The site on this HAD-like domain containing protein, from an uncultured Caudovirales phage, posed a problem of mixed chemistry. Its loops set acidic side chains close to arginines, and its helices interspersed glutamines and glutamates with small hydrophobic patches. A binder had to cover the greasy parts while compensating the polar groups for the water it displaced. None of these binders was made or assayed, and all structures and binding effects are predictions.

The target sequence was: MKLSFDFDGTLSRIDVQEYAKSLVESGHEVWIITSRYSAEAGMEKGWPWIEQQNLAVFSVAEECGILTERIIFTNGEAKINWIKSQGFAFHLDDDVDELMKISEGQDPCRPVNVDHFEWKKTCNVR

The starting design, a helical minibinder of 64 residues, was: MWREEVAKLSPEDQEAFRLFVESENKYLAEVGLKKSSEEDLFAIFKRVKKAGYAISESFKRYLQ

In silico complex, binder last:
């Protein structure tokens, strides 16, 4: 199954990292889709520190077993632009506006709010 | 708990953690992203530290 996680407020949490790691270990395809800026986009904006700041993302990805090529920085763009028609079964996020955009996008991807009490039940992964 | 682990770090590593928290929160606030708890940031800090993370002198000046 193909799934994506937001980083800040989602995969930045220890409990979400443990879940994502278990999905990778079970053979699922796990991605990170974050509205953080890439190092390249940061340099263009005059933010040379972005590469250093993004070590948090890459370190968590490594711990969870998420491949570097499966990390998407949207540079502040809406995540639905990167999810639509890409075969994602679920997208996990804490941002209600992003989750609503995915729900309204008429894509099969199911948005999951990680701040919901029983969010793992909503993410019905075999 | 994690606070006890922080207290056991060398003074140098305790300062590095404080700067890590400050830099993450400053960046997240500037781009409008949700801040992480210190507990979650400590877990990340341990991983980035093991991977060779060090705040550059130019970034330290940015925090000032």
């Amino acid at each position: 199954m193909k799934l994506s996680f937001d980083f800040d407020g989602t995969l930045s949490r220890i409990d979400v990292q443990e879940y994502a790691k278990s999905l990778v270990e079970s053979g699922h395809e796990v991605w990170i889709i974050t509205s953080r800026y890439s190092a390249e986009a940061g340099m263009e904006k005059g933010w040379p520190w972005i590469e250093q700041q993004n070590l948090a993302v890459f370190s968590v990805a490594e711990e969870c077993g998420i491949l570097t090529e499966r990390i998407i920085f949207t540079n502040g763009e809406a995540k639905i632009n990167w999810i639509k028609s890409q075969g994602f079964a679920f997208h996990l996020d804490d941002d209600v506006d992003e989750l609503m955009k995915i729900s309204e996008g008429q894509d099969p991807c199911r948005p999951v709010n990680v701040d919901h009490f029983e969010w793992k039940k909503t993410c019905n992964v075999r | 708990m994690w606070r006890e682990e922080v207290a056991k770090l060398s003074p140098e590593d305790q300062e590095a953690f404080r700067l890590f928290v400050e830099s993450e929160n400053k960046y997240l606030a500037e781009v409008g992203l949700k801040k992480s708890s210190e507990e979650d940031l400590f877990a990340i800090f341990k991983r980035v530290k093991k991977a060779g993370y060090a705040i550059s002198e130019s970034f330290k000046r940015y925090l000032q």

Each trial made one swap in the binder and was judged against the reference, the best design up to that point. A swap was carried forward only if it produced a new reference.

The first trial, Y27->L, was predicted to destabilize the complex. From the binder's second helix, the tyrosine had lain against target R36, I50 and Q53, whereas the leucine variant could not be docked with confidence. A shorter, purely aliphatic side chain probably suited these largely polar neighbours poorly.

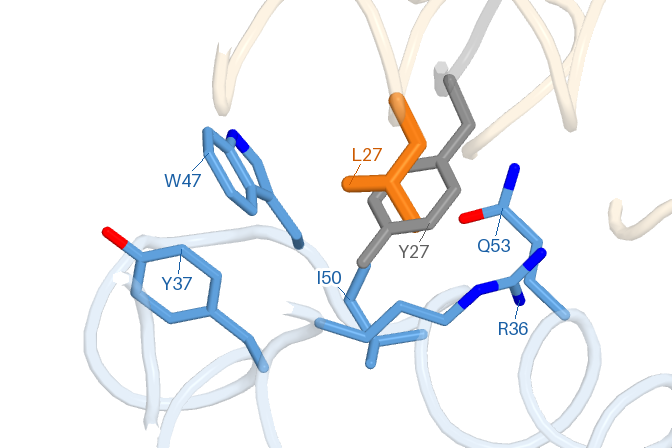
Binder Y27->L near target R36, I50 and Q53, with the old side chain in gray, the new one in orange and the target's residues in blue. These views use one predicted model apiece and draw its polar contacts as dashes; the description keeps to bonds found in a majority of the models.

D40->Q, in the third helix, also destabilized the modelled complex. The aspartate had rested on target R13 and hydrogen-bonded to the backbone of I14, and no reliable pose emerged without it. Glutamine can hydrogen-bond too, but it is longer and neutral, so the short reach or the charge may have mattered.

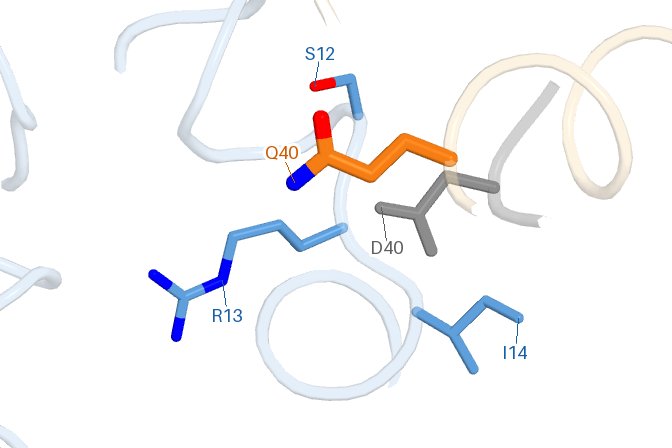
Binder D40->Q beside target S12, R13 and I14.

With Y62->K came a large predicted loss of stability. This tyrosine in the fourth helix had leaned on target W49, and the lysine variant found no convincing placement. A flexible, charged chain is likely a poor substitute for a ring against the broad face of a tryptophan.

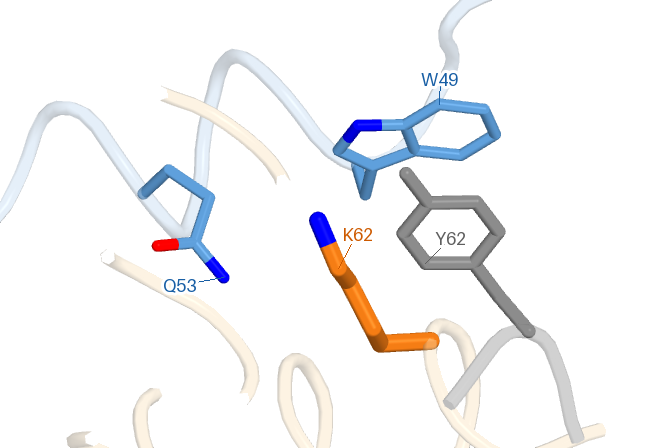
Binder Y62->K near target W49 and Q53.

V31->L was predicted to stabilize the complex and became the reference. In the second helix, valine had touched target Y37 and W47; leucine kept Y37 and traded W47 for R36. Its extra reach may have improved the packing, and leucine also favors a helix more than valine does. The gain came despite the loss of a hydrogen bond from binder S36 to target S12.

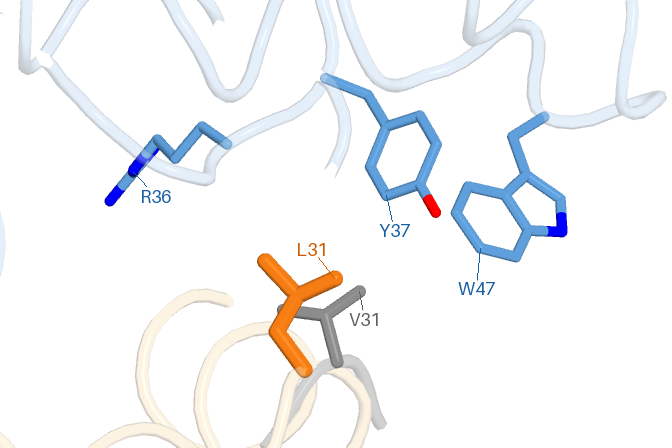
Binder V31->L among target R36, Y37 and W47.

The next swap, E24->N, strongly destabilized the predicted complex. The glutamate, also in the second helix, had formed a salt bridge with target R36 while sitting uncomfortably close to target D8. Asparagine removed both the attraction and the repulsion, and the binder's placement became uncertain, which suggests that the attraction counted for more.

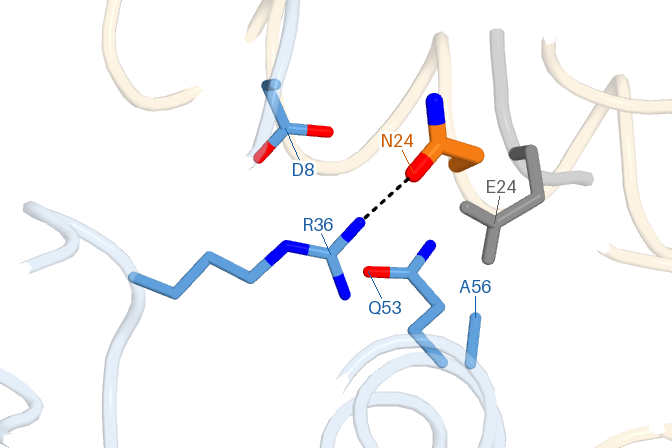
Binder E24->N near target D8, R36 and Q53.

E24->A likewise brought a steep drop in computed stability. Again the bridge to target R36 was gone and there was no dependable pose. Since alanine is very comfortable in a helix, the missing carboxylate was a likelier cause than a weakened helix.

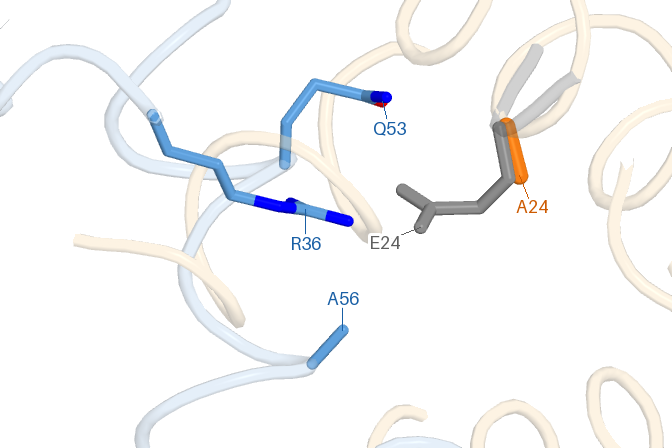
Binder E24->A laid onto the earlier design's pose, with target R36, Q53 and A56.

E24->S was predicted to destabilize the complex as well, though less severely. The binder settled in a different pose, with the serine hydrogen-bonded to target Q52 in place of the old pairing with R36. Together, these variants suggested that the salt bridge helped fix the binder's orientation.

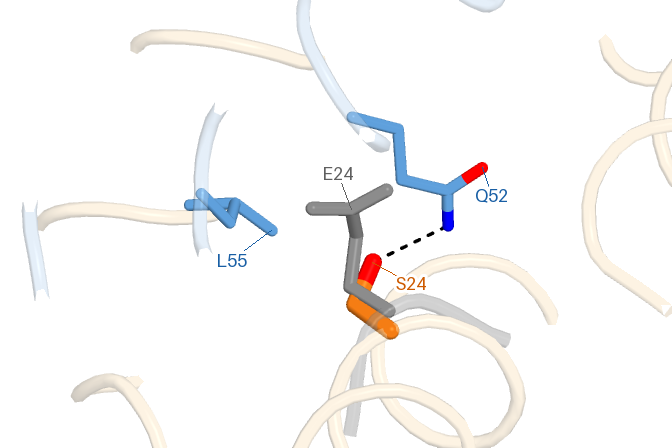
Binder E24->S with the old binder laid onto the new pose, near target Q52 and L55.

V48->A lowered the predicted stability. From the third helix, valine had covered target L55, while alanine only grazed S59. Binder L31 also lost target R36, and binder R47 lost target S59. New contacts appeared, from binder S23, K34 and S36 to target Q53, G9 and S12 respectively, but they apparently did not repay the lost hydrophobic packing.

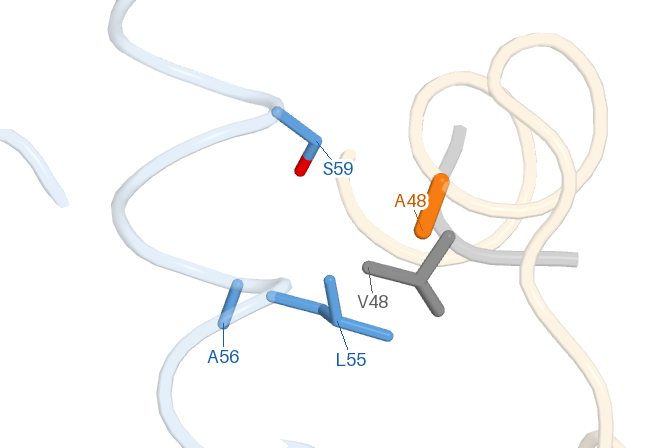
Binder V48->A facing target L55, A56 and S59.

L33->T left the modelled stability essentially unchanged, so the reference stood. The leucine, in the loop after the second helix, had rested against target D8, which threonine merely brushed. Elsewhere, binder S56 gained a hydrogen bond to target Q52, and binder R47 slipped off target S59. Hydrophobic bulk beside an aspartate seemed to be worth little.

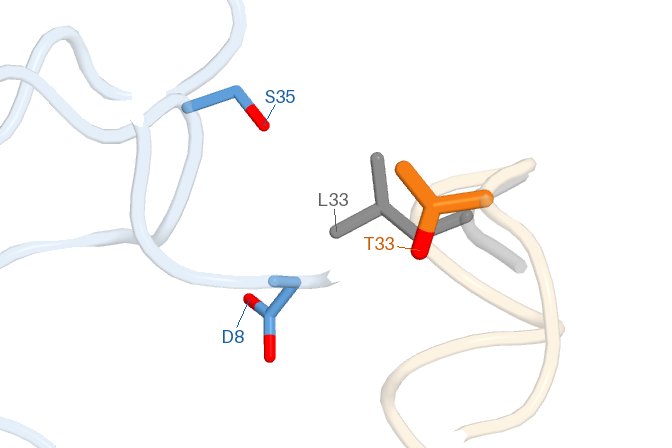
Binder L33->T near target D8 and S35.

D40->L was predicted to destabilize the complex severely. A leucine side chain cannot reproduce the aspartate's hydrogen bond to the backbone of target I14 or complement the charge of R13, and the variant had no trustworthy pose. It fared worse than glutamine had against the earlier reference, as might be expected if this spot needed a polar partner.

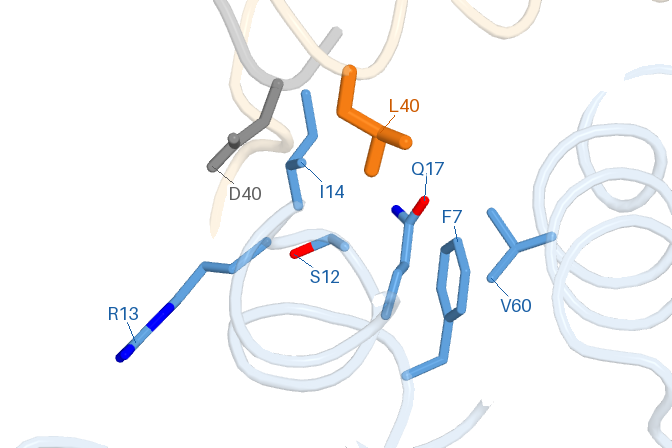
Binder D40->L near target S12, R13, I14 and Q17.

A51->H stabilized the computed complex and was carried forward. The alanine, in the third helix, had made no consistent contact, and the histidine just reached target S59. Binder S23 gained a hydrogen bond to target Q53, while binder Y53 lost its contact with target Q52. These small changes did not clearly explain the improvement.

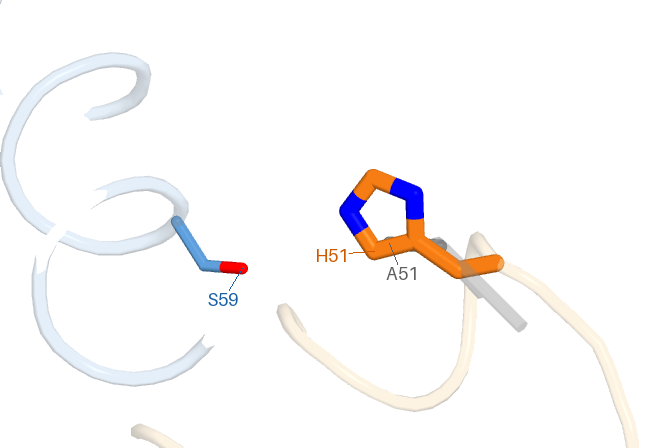
Binder A51->H beside target S59.

For I55->F, the prediction was a less stable complex. In the loop before the fourth helix, isoleucine had nestled against target L55, but phenylalanine only skimmed Q52. Binder Y53 moved onto target Q52 and L55, and binder S23 lost its bond to target Q53. The rigid ring perhaps could not fit where the branched side chain had.

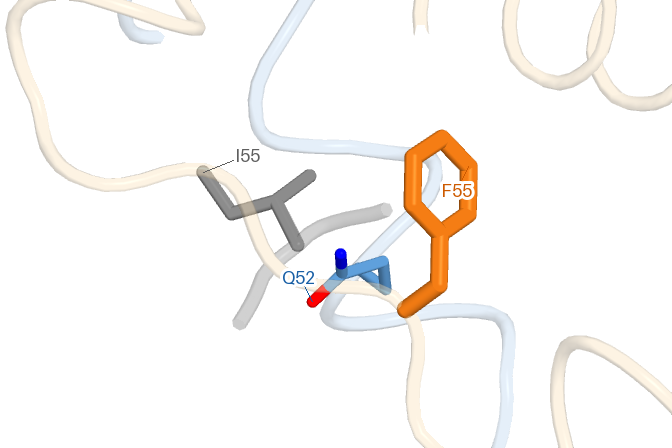
Binder I55->F with the old binder laid onto the new pose, near target Q52.

Y27->R was predicted to stabilize the complex, giving a new reference. Arginine kept the tyrosine's contact with target Q53, gave up the packing on R36 and I50, and formed a salt bridge with D8. That bridge, which leucine could not have made, seems to have outweighed the like charge of nearby target R36, and it may have eased the repulsion between target D8 and binder E24. Binder Y53 regained target Q52 and binder S58 met target P48, although the contacts of binder S23, L31 and L33 with target Q53, Y37 and D8, respectively, were lost.

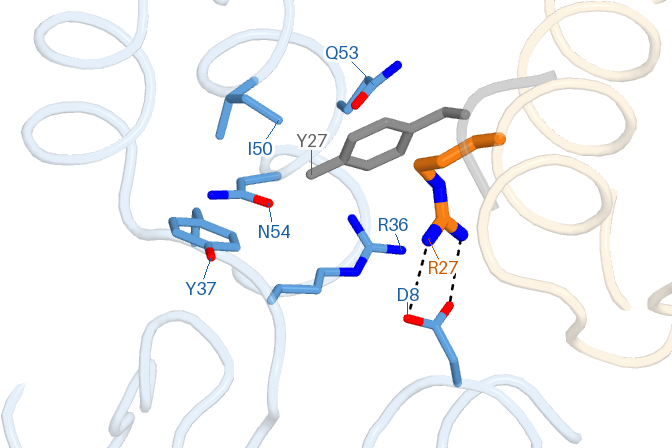
Binder Y27->R among target D8, R36, I50 and Q53.

R27->H destabilized the modelled complex. Histidine lay against target R36, as tyrosine had, but lost the bridge to D8 and the contact with Q53. A hydrogen bond from binder R47 to target Q17 and packing of binder Y62 on target Q53 did not make up the difference. Being shorter and mostly neutral, histidine presumably lacked the reach and charge that suited D8.

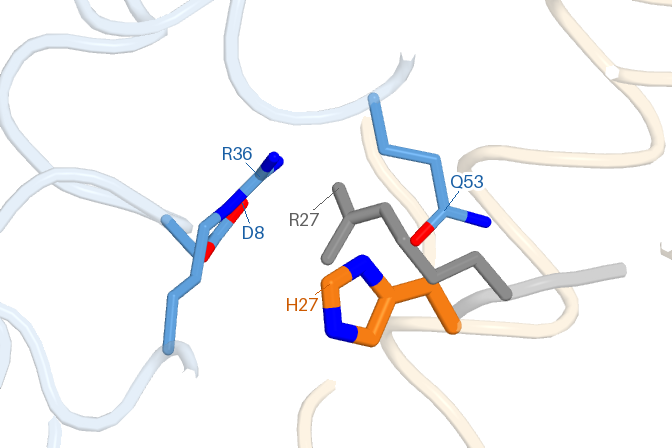
Binder R27->H near target D8, R36 and Q53.

In the fourth helix, F59->R reduced the predicted stability. Phenylalanine had by then been sitting against target Q52, and arginine instead hydrogen-bonded to that residue's backbone. Meanwhile binder Y53, A54 and S56 all lost their hold on target Q52. The new bond thus appeared to come at the expense of the neighbouring loop's fit.

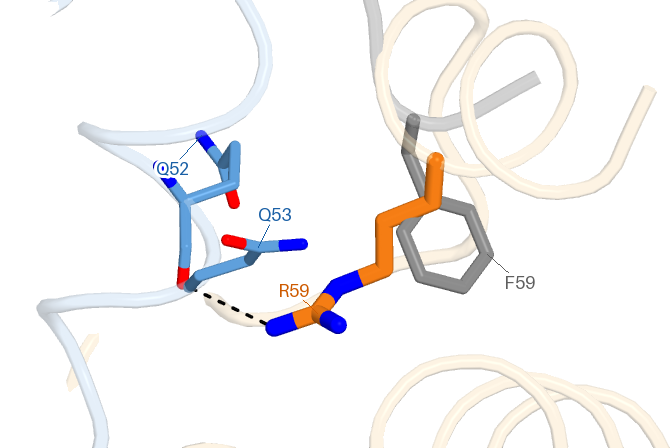
Binder F59->R beside target Q52 and Q53.

S58->R was predicted to destabilize the complex greatly. The serine, also in the fourth helix, had tucked against target P48, and the arginine variant could not be placed reliably. There may have been too little room for a long, charged side chain.

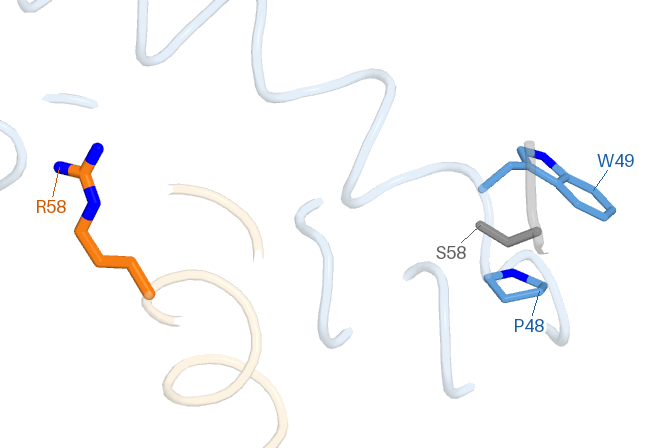
Binder S58->R laid onto the earlier design's pose, with target P48 and W49.

A sharp fall in computed stability also followed Y53->K. This loop tyrosine had covered target Q52, and with lysine the pose became doubtful. The ring may have both supplied a flat packing surface and steadied the loop, although its one direct partner hardly accounted for so large an effect.

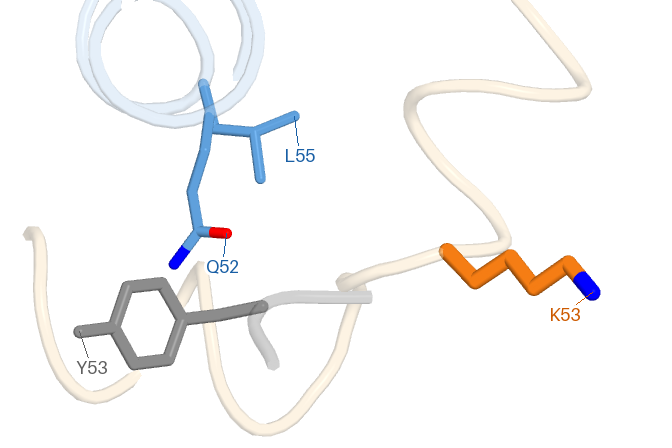
Binder Y53->K laid onto the earlier design's pose, with target Q52 and L55.

Y62->S heavily destabilized the predicted complex. Serine still touched target W49, but it offered much less surface than tyrosine, and binder S58 came away from target P48. Taken with the lysine result, this implied that the tryptophan was best matched by a broad ring.

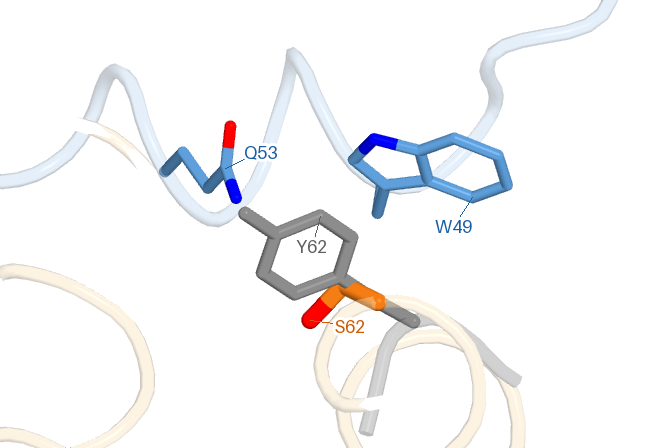
Binder Y62->S near target W49 and Q53.

L33->H was predicted to stabilize the complex and was kept. By this stage the leucine was only grazing target D8, whereas histidine hydrogen-bonded to the backbone of D8 and to target D94. Threonine is polar too, yet had made no difference, so histidine probably succeeded by having the length and geometry to reach these partners.

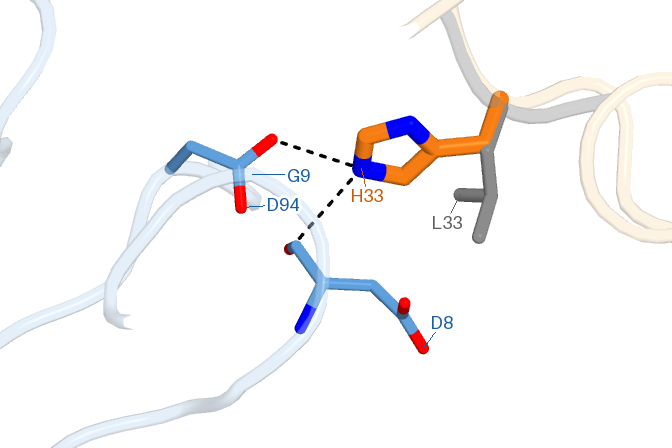
Binder L33->H near target D8, G9 and D94.

The best design overall carried V31->L, A51->H, Y27->R and L33->H. It was predicted to form a far more stable complex than the start, with a confidently modelled interface in which binder H51 also hydrogen-bonded to target E62.

Its sequence was: MWREEVAKLSPEDQEAFRLFVESENKRLAELGHKKSSEEDLFAIFKRVKKHGYAISESFKRYLQ

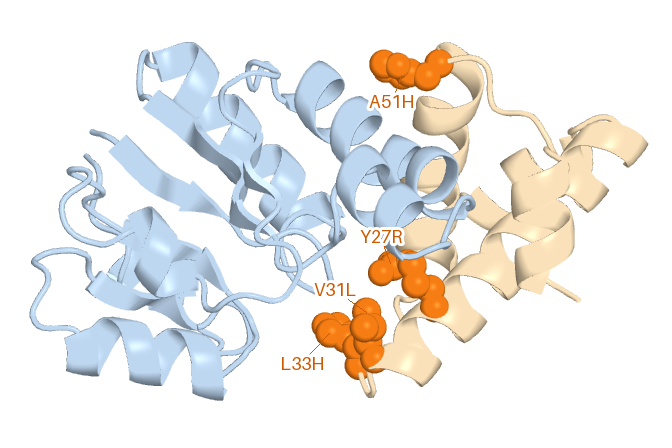
The whole final complex, with the target in pale blue, the binder in pale orange and the side chains that differ from the start as orange spheres.

Against this target, the predictions favored matching each charge in the loops with its own partner. That meant glutamate at binder position 24 for target R36, arginine at 27 for D8, histidine at 33 for the D8 backbone and D94, and aspartate at 40 for R13 and the I14 backbone. Salt bridges from binder K34 to target D115 and from binder R47 to target E63 were also present, though no swap probed them.

Elsewhere they favored fitted packing: leucine at binder 31, valine at 48 and isoleucine at 55 around target L55, aromatic rings at 53 and 59 against target Q52, and tyrosine at 62 on target W49. A small serine suited binder 58, and histidine was preferred to alanine at 51 for less certain reasons. The changes to avoid, by these predictions, were neutralizing binder 24 or 40, shortening 27, shrinking 48 or 62, putting a ring at 55, and placing long cationic side chains at 53, 58, 59 or 62.